Side-chain replacements in a minibinder against a bacterial XRE family transcriptional regulator

The site on this XRE family regulator posed a problem of mixed chemistry. Its helices presented a phenylalanine and two valines among lysines, arginines and serines, so a binder had to cover nonpolar surface while leaving nearby charged and polar groups paired or in water. All structures and binding outcomes described here were computed predictions, not measurements.

Target sequence: MVNERTKVNYKPLWKILIDRDMSKAQIREEASIARSTVFKMVNNEYVAMDVLVRICMAFGCGMDDIVEIERQ

Starting minibinder, 77 residues: SETEDEAEDRLFDLVEQQPELAKRLQRAVLRVVRQPGLSQAGKIAEARKIARKLGVDPKIGVAHLKILQDIVAEENQ

Co-folded model of the target and the binder:
């Protein structure tokens, strides 16, 4: 999948994982999300809102802590 | 298993760090996912061959295959 049309990235989430000494594979268990969803996020694709909410709940953070809107 | 999770993480790192190589791998492996009449073992063997040709660890190729299979299955629901 090419991510040329997305306006988001998940770099803030990857920084949280680094700070907590977690791998991306481990987020699957912590937030109960599929490996295909993690793959989409690494590709900076849009994911369902319920996925984002589950991640926020698992890490005790807000949306701005896991996703960044790309701006010109 | 430990090796599958590690291969997944290395795939995720590849996508993040070398997106053009990851796109080339994805296009080739997706053709294997869509190939009719090929067993899972055959698909794994083909994914490993594709990865090697691109200079990528075969375990990453297999991880990519399994994730793309999940994605295709999810799109058909």
């Amino acid at each position: 999948m090419v991510n040329e049309r997305t306006k988001v990235n998940y770099k803030p989430l990857w920084k949280i994982l680094i700070d907590r000494d977690m791998s991306k594979a481990q987020i699957r268990e912590e937030a109960s999300i599929a490996r295909s969803t993690v793959f989409k996020m690494v590709n900076n694709e849009y994911v369902a809102m319920d996925v984002l909410v589950r991640i926020c709940m698992a890490f005790g953070c807000g949306m701005d802590d896991i996703v960044e809107i790309e701006r010109q | 298993s430990e090796t599958e999770d590690e291969a997944e993480d290395r795939l995720f790192d590849l996508v993040e760090q070398q997106p053009e190589l990851a796109k080339r791998l994805q296009r080739a492996v997706l053709r294997v996912v869509r190939q009719p009449g090929l067993s899972q073992a055959g698909k794994i063997a083909e994914a490993r061959k594709i990865a090697r040709k691109l200079g990528v660890d075969p375990k990453i190729g297999v991880a990519h295959l399994k994730i793309l299979q999940d994605i295709v299955a999810e799109e058909n629901q």

The binder engaged mainly through helices 1 and 4. Each mutant was compared with the template, the best design up to that point.

Gly61Ala with His64Leu, both in helix 4, outperformed the starting design in silico. Binder position 61 had no stable target contact with either residue, while Leu64 lay against target Phe39 as histidine had. Leucine may have suited the nonpolar ring better, or alanine may have steadied the helix. Both replacements entered the template.

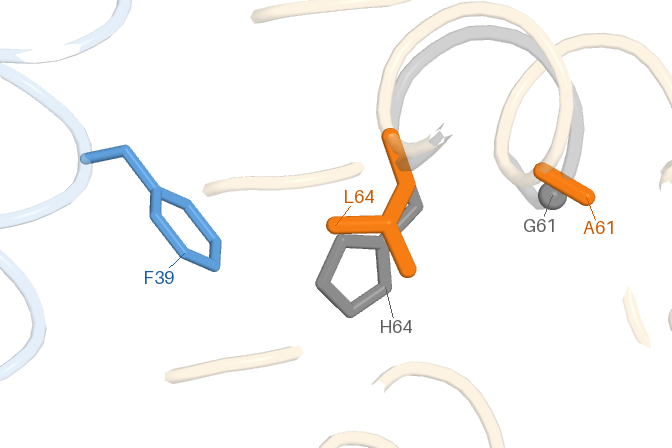
His64Leu and Gly61Ala are shown with target Phe39, with old side chains gray, new ones orange and target residues blue. In every panel, a dashed line is a polar contact in that particular model; the text follows the consensus of the predictions, so the two can differ.

Leu11Met in helix 1 with Ile67Glu in helix 4 was predicted to impair binding severely. Both original side chains had rested on target Phe39, and Ile67 also on target Arg35. The mutant could not be placed reliably, perhaps because a carboxylate was costly to bury there.

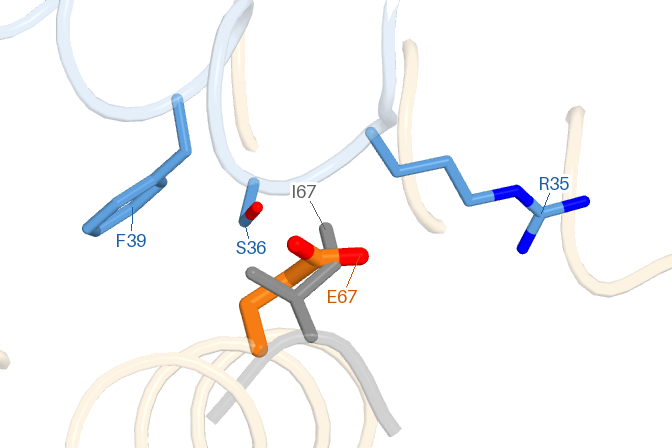
Ile67Glu is shown with target Arg35, Ser36 and Phe39.

The helix 4 pair Ile67Tyr and Glu74Ser greatly underperformed in silico. Binder Glu74 had made a hydrogen bond to target Ser36 and a salt bridge to target Lys40. Serine may have been too short for these, or tyrosine too bulky for the isoleucine's space, but no dependable complex emerged to show either.

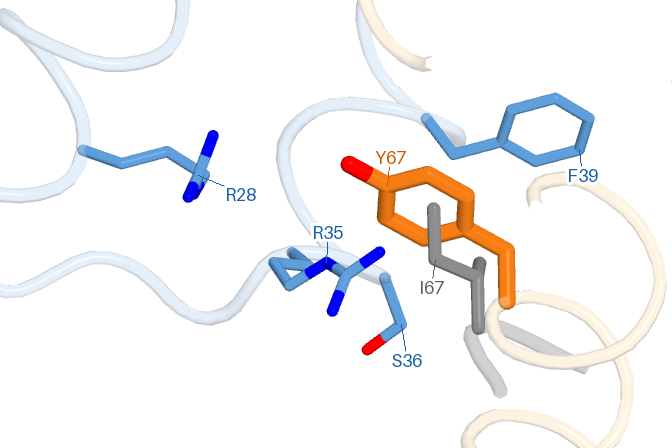
Ile67Tyr is shown with target Arg28, Arg35, Ser36 and Phe39.

Phe12Tyr in helix 1 with Glu46Ala in helix 3 was predicted to improve binding. Tyrosine kept the ring's contacts with target Lys24, Val38, Phe39 and Val42, and its hydroxyl may have suited the polar rim of that patch. Binder position 46 made no lasting target contact, though an indirect effect remained possible. Both were carried forward.

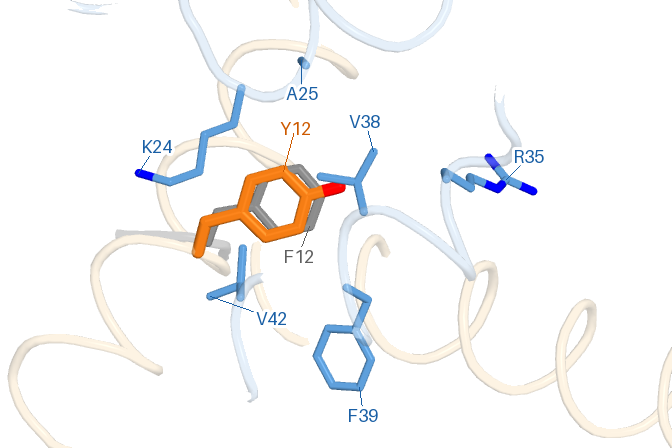
Phe12Tyr is shown with target Lys24, Arg35, Val38, Phe39 and Val42.

With Asp9Met and Glu74Gln, predicted binding was sharply impaired. In helix 1, binder Asp9 had hydrogen-bonded to target Ser23 and the backbone of target Lys24 and Ala25, whereas methionine only lay against them. Binder Gln74 kept the bond to target Ser36, making position 9 the likelier cause.

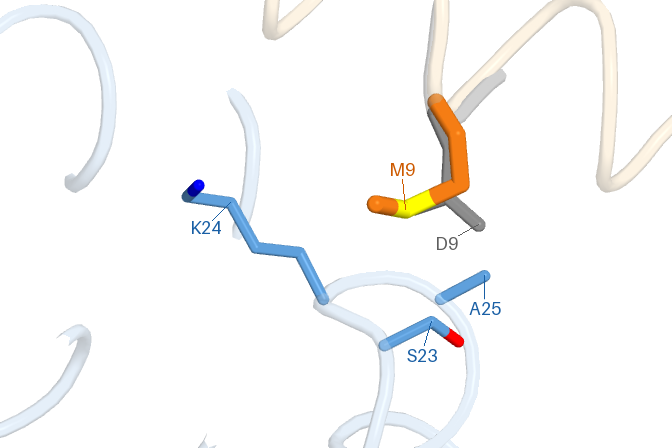
Asp9Met is shown with target Ser23, Lys24 and Ala25.

A mutant carrying Glu16Lys in helix 1 and Ile71Phe in helix 4 underperformed heavily in silico and gave no trustworthy binding geometry. Glu16 had paired with target Lys24, and Ile71 had touched target Ser36 and Phe39. Charge repulsion and crowding were both plausible.

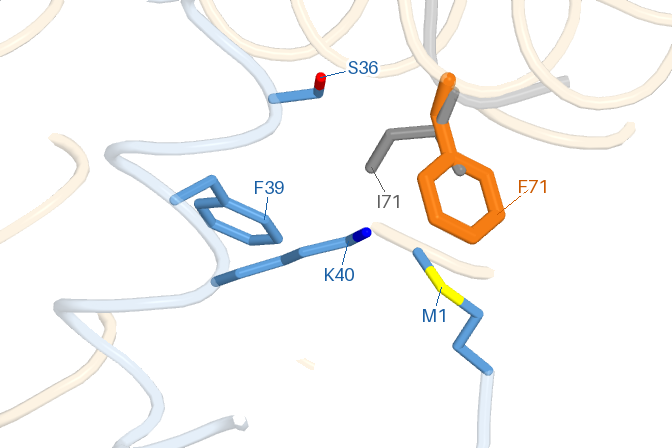
Ile71Phe is shown with target Ser36, Phe39 and Lys40.

Asp9Tyr with Leu64Phe strongly impaired modelled binding. Tyrosine touched target Ser23 but made none of the aspartate's hydrogen bonds. Binder Phe64 stayed on target Phe39 while binder Leu11 and Gln26 came off it, suggesting that the added bulk disturbed the fit.

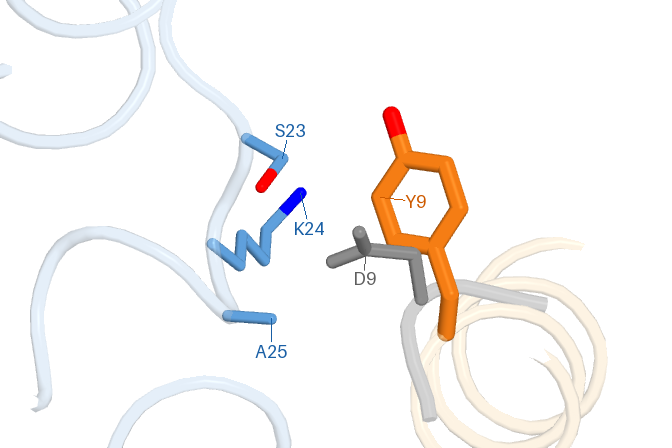
Asp9Tyr is shown with target Ser23, Lys24 and Ala25.

Asp70Ser and Glu74Asp, both in helix 4, underperformed the template in silico. Position 70 lost its salt bridge to target Arg35 and only grazed target Ser36, while position 74 lost its hydrogen bond to that serine. Binder Ile71 also left target Phe39. The shorter side chains may have loosened this end of the helix, although binder Glu4 and Glu8 now paired with the arginine.

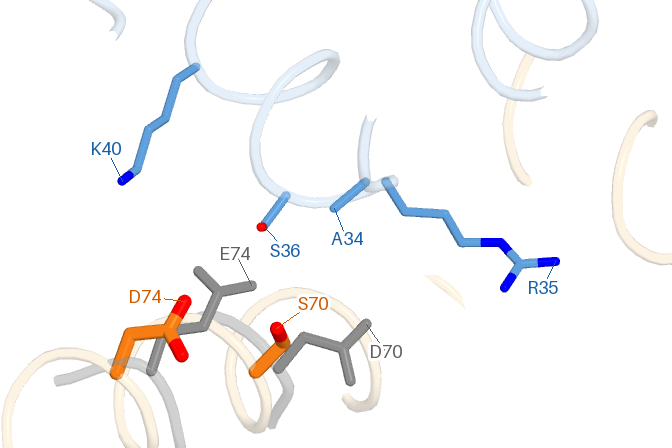
Asp70Ser and Glu74Asp are shown with target Arg35, Ser36 and Lys40.

Glu8His in helix 1 with Glu74Asn was predicted to impair binding. Position 8 exchanged a salt bridge with target Arg28 for a hydrogen bond and packing with target Arg35, and Asn74 held no steady contact. Binder Asp70 lost its salt bridge, and binder Asp5 paired with target Arg35 but approached the like-charged target Glu29. Several of these shifts could have contributed.

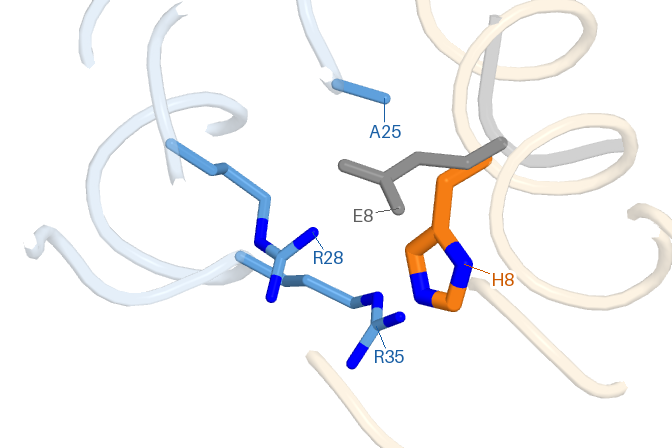
Glu8His is shown with target Ala25, Arg28 and Arg35.

The Glu8Arg and Glu74Ile mutant underperformed by a wide margin in silico, and its placement was uncertain. Arginine would have faced the positive target Arg28, and isoleucine could not hydrogen-bond to target Ser36 through its side chain, so either may have been responsible.

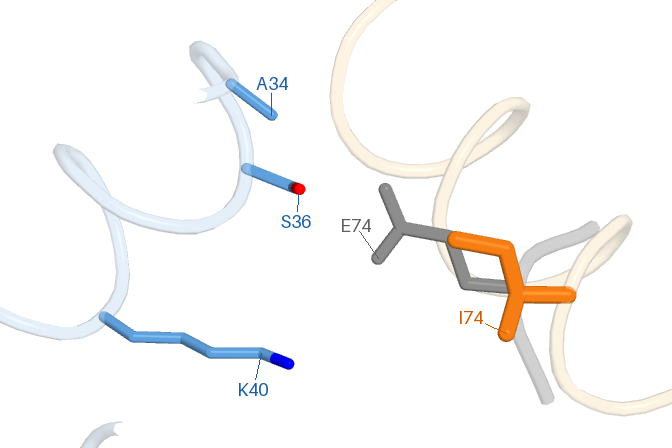
Glu74Ile, laid onto the template's pose, is shown with target Ala34, Ser36 and Lys40.

Asp9Glu with the reversion Tyr12Phe impaired computed binding. The longer acid kept the hydrogen bond to the target Lys24 backbone but lost those to target Ser23 and Ala25. Phenylalanine touched the same residues as tyrosine. The acid's extra length and the missing hydroxyl could not be separated as causes.

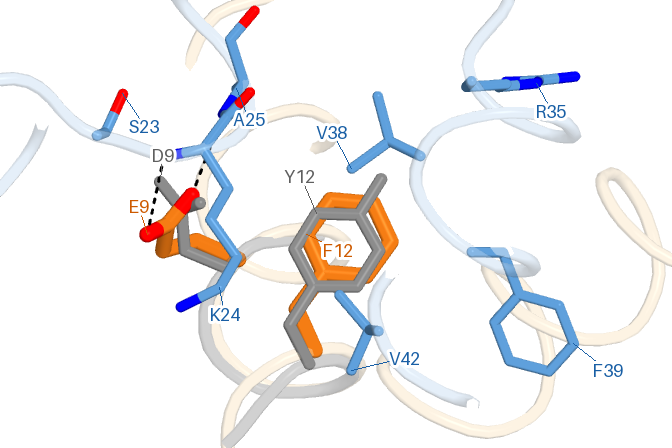
Tyr12Phe and Asp9Glu are shown with target Ser23, Lys24, Ala25, Val38, Phe39 and Val42.

For Glu8Met with Tyr12Ala, the predicted impairment was large. Alanine retained contact with target Lys24 and Val42 but no longer reached target Val38 and Phe39, which binder Met8 now touched. Binder Asp9 also lost its hydrogen bonds, suggesting that helix 1 had shifted.

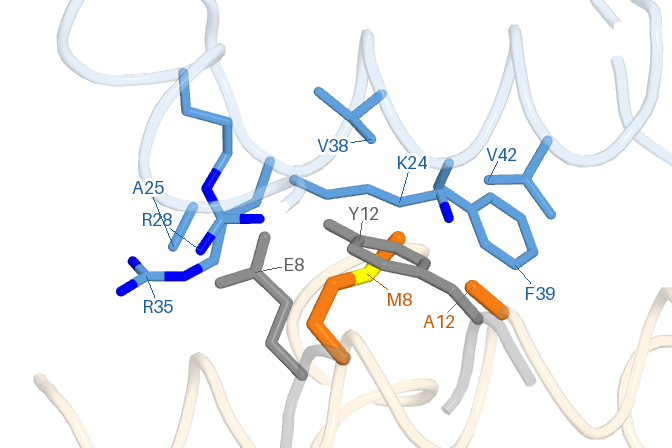
Tyr12Ala and Glu8Met are shown with target Lys24, Arg28, Val38, Phe39 and Val42.

Tyr12Asp with Ile67Ala underperformed severely in silico. Aspartate touched only target Val42, and alanine kept target Phe39 but lost target Arg35. Shrinking both side chains probably left the nonpolar patch poorly covered, with a charge beside it.

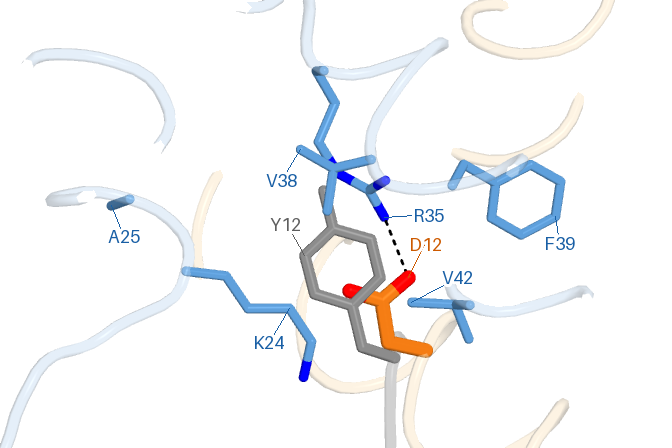
Tyr12Asp is shown with target Lys24, Val38, Phe39 and Val42.

Tyr12Asn with Glu74Thr was predicted to impair binding greatly. Asparagine missed target Val38 and Phe39, and threonine lost the bond to target Ser36. Small side chains at binder position 12 had now accompanied large losses whether nonpolar, charged or polar, which pointed to a need for the ring, though none was tested alone.

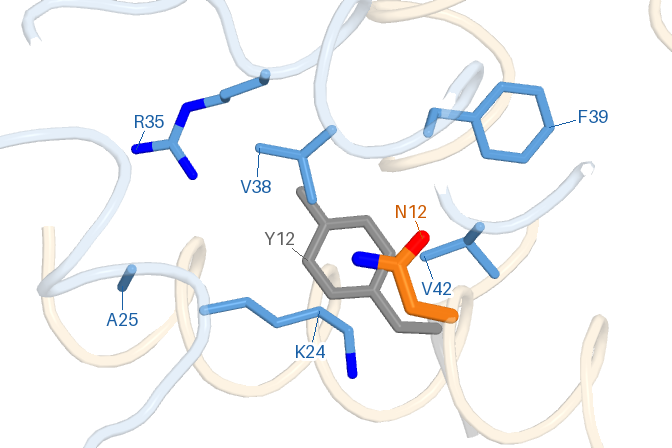
Tyr12Asn is shown with target Lys24, Val38, Phe39 and Val42.

Glu16Trp with Ile67His gave a mutant that far underperformed the template in silico. Tryptophan lay against target Trp14, Lys24 and Val42 but gave up the salt bridge to that lysine. Histidine kept the isoleucine's partners, target Arg35 and Phe39. The lost charge pair or the more polar residue at position 67 may have outweighed the added packing.

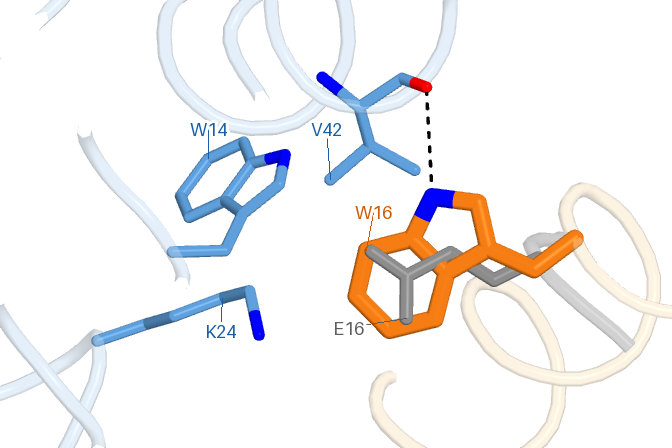
Glu16Trp is shown with target Trp14, Lys24 and Val42.

Glu8Thr with Val15Ile, both in helix 1, outperformed the template in silico. Valine had touched only target Val42 in the template, whereas isoleucine also reached target Phe39. Position 8 left target Arg28 to pack against and hydrogen-bond with target Arg35, which binder Glu4 and Asp5 also engaged as binder Asp70 released it. Binder Asp9 gained a salt bridge to target Arg28 but lost its hydrogen bonds to target Ser23 and Lys24. Histidine at position 8 had made similar contacts in an underperforming mutant, so the threonine's contacts alone did not explain the gain. Both replacements were kept.

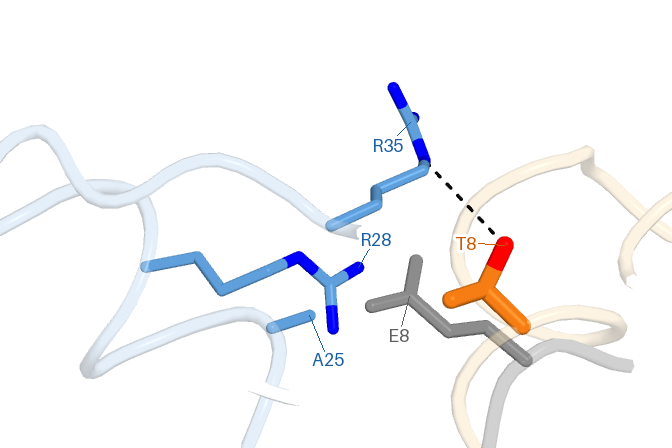
Glu8Thr is shown with target Ala25, Arg28 and Arg35.

This mutant was the best design overall and far outperformed the start in silico, with a confidently predicted interface. It carried Glu8Thr, Phe12Tyr, Val15Ile, Glu46Ala, Gly61Ala and His64Leu.

Final sequence: SETEDEATDRLYDLIEQQPELAKRLQRAVLRVVRQPGLSQAGKIAAARKIARKLGVDPKIAVALLKILQDIVAEENQ

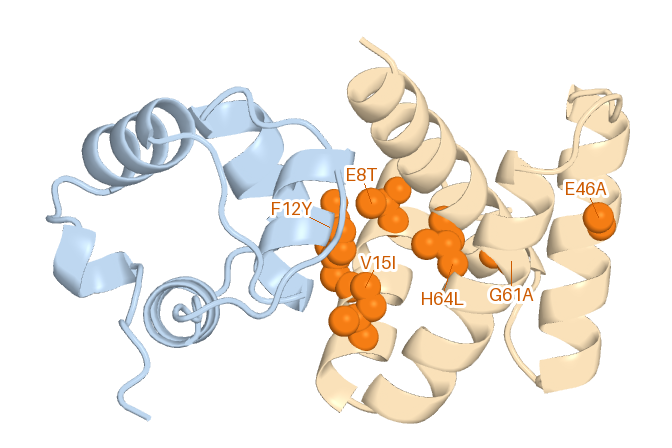
The final complex is shown with the target pale blue, the binder pale orange and side chains that differ from the start as orange spheres.

The predictions favored a binder that enclosed target Phe39 with aliphatic side chains, here Leu11, Ile15, Leu64, Ile67, Leu68 and Ile71. They also favored an aromatic ring at binder position 12 spanning target Lys24, Val38, Phe39 and Val42. In the final complex, that tyrosine also hydrogen-bonded to the backbone of target Arg35.

Around this core, the favored binder residues were acidic or polar: Asp5 and Asp9 near target Ala25 and Arg28, Thr8 on target Arg35, Glu16 opposite target Lys24, and Glu74 within reach of target Ser36 or Lys40. Individual polar contacts could be traded, but every mutant that replaced Asp9 or Glu74 underperformed.

The predictions disfavored small residues at binder position 12, larger ones at 9, charged, aromatic or very small ones at 67, and positive charges facing the target's basic rim. Because replacements always came in pairs, these preferences were inferences from patterns across mutants, with no single residue's contribution isolated.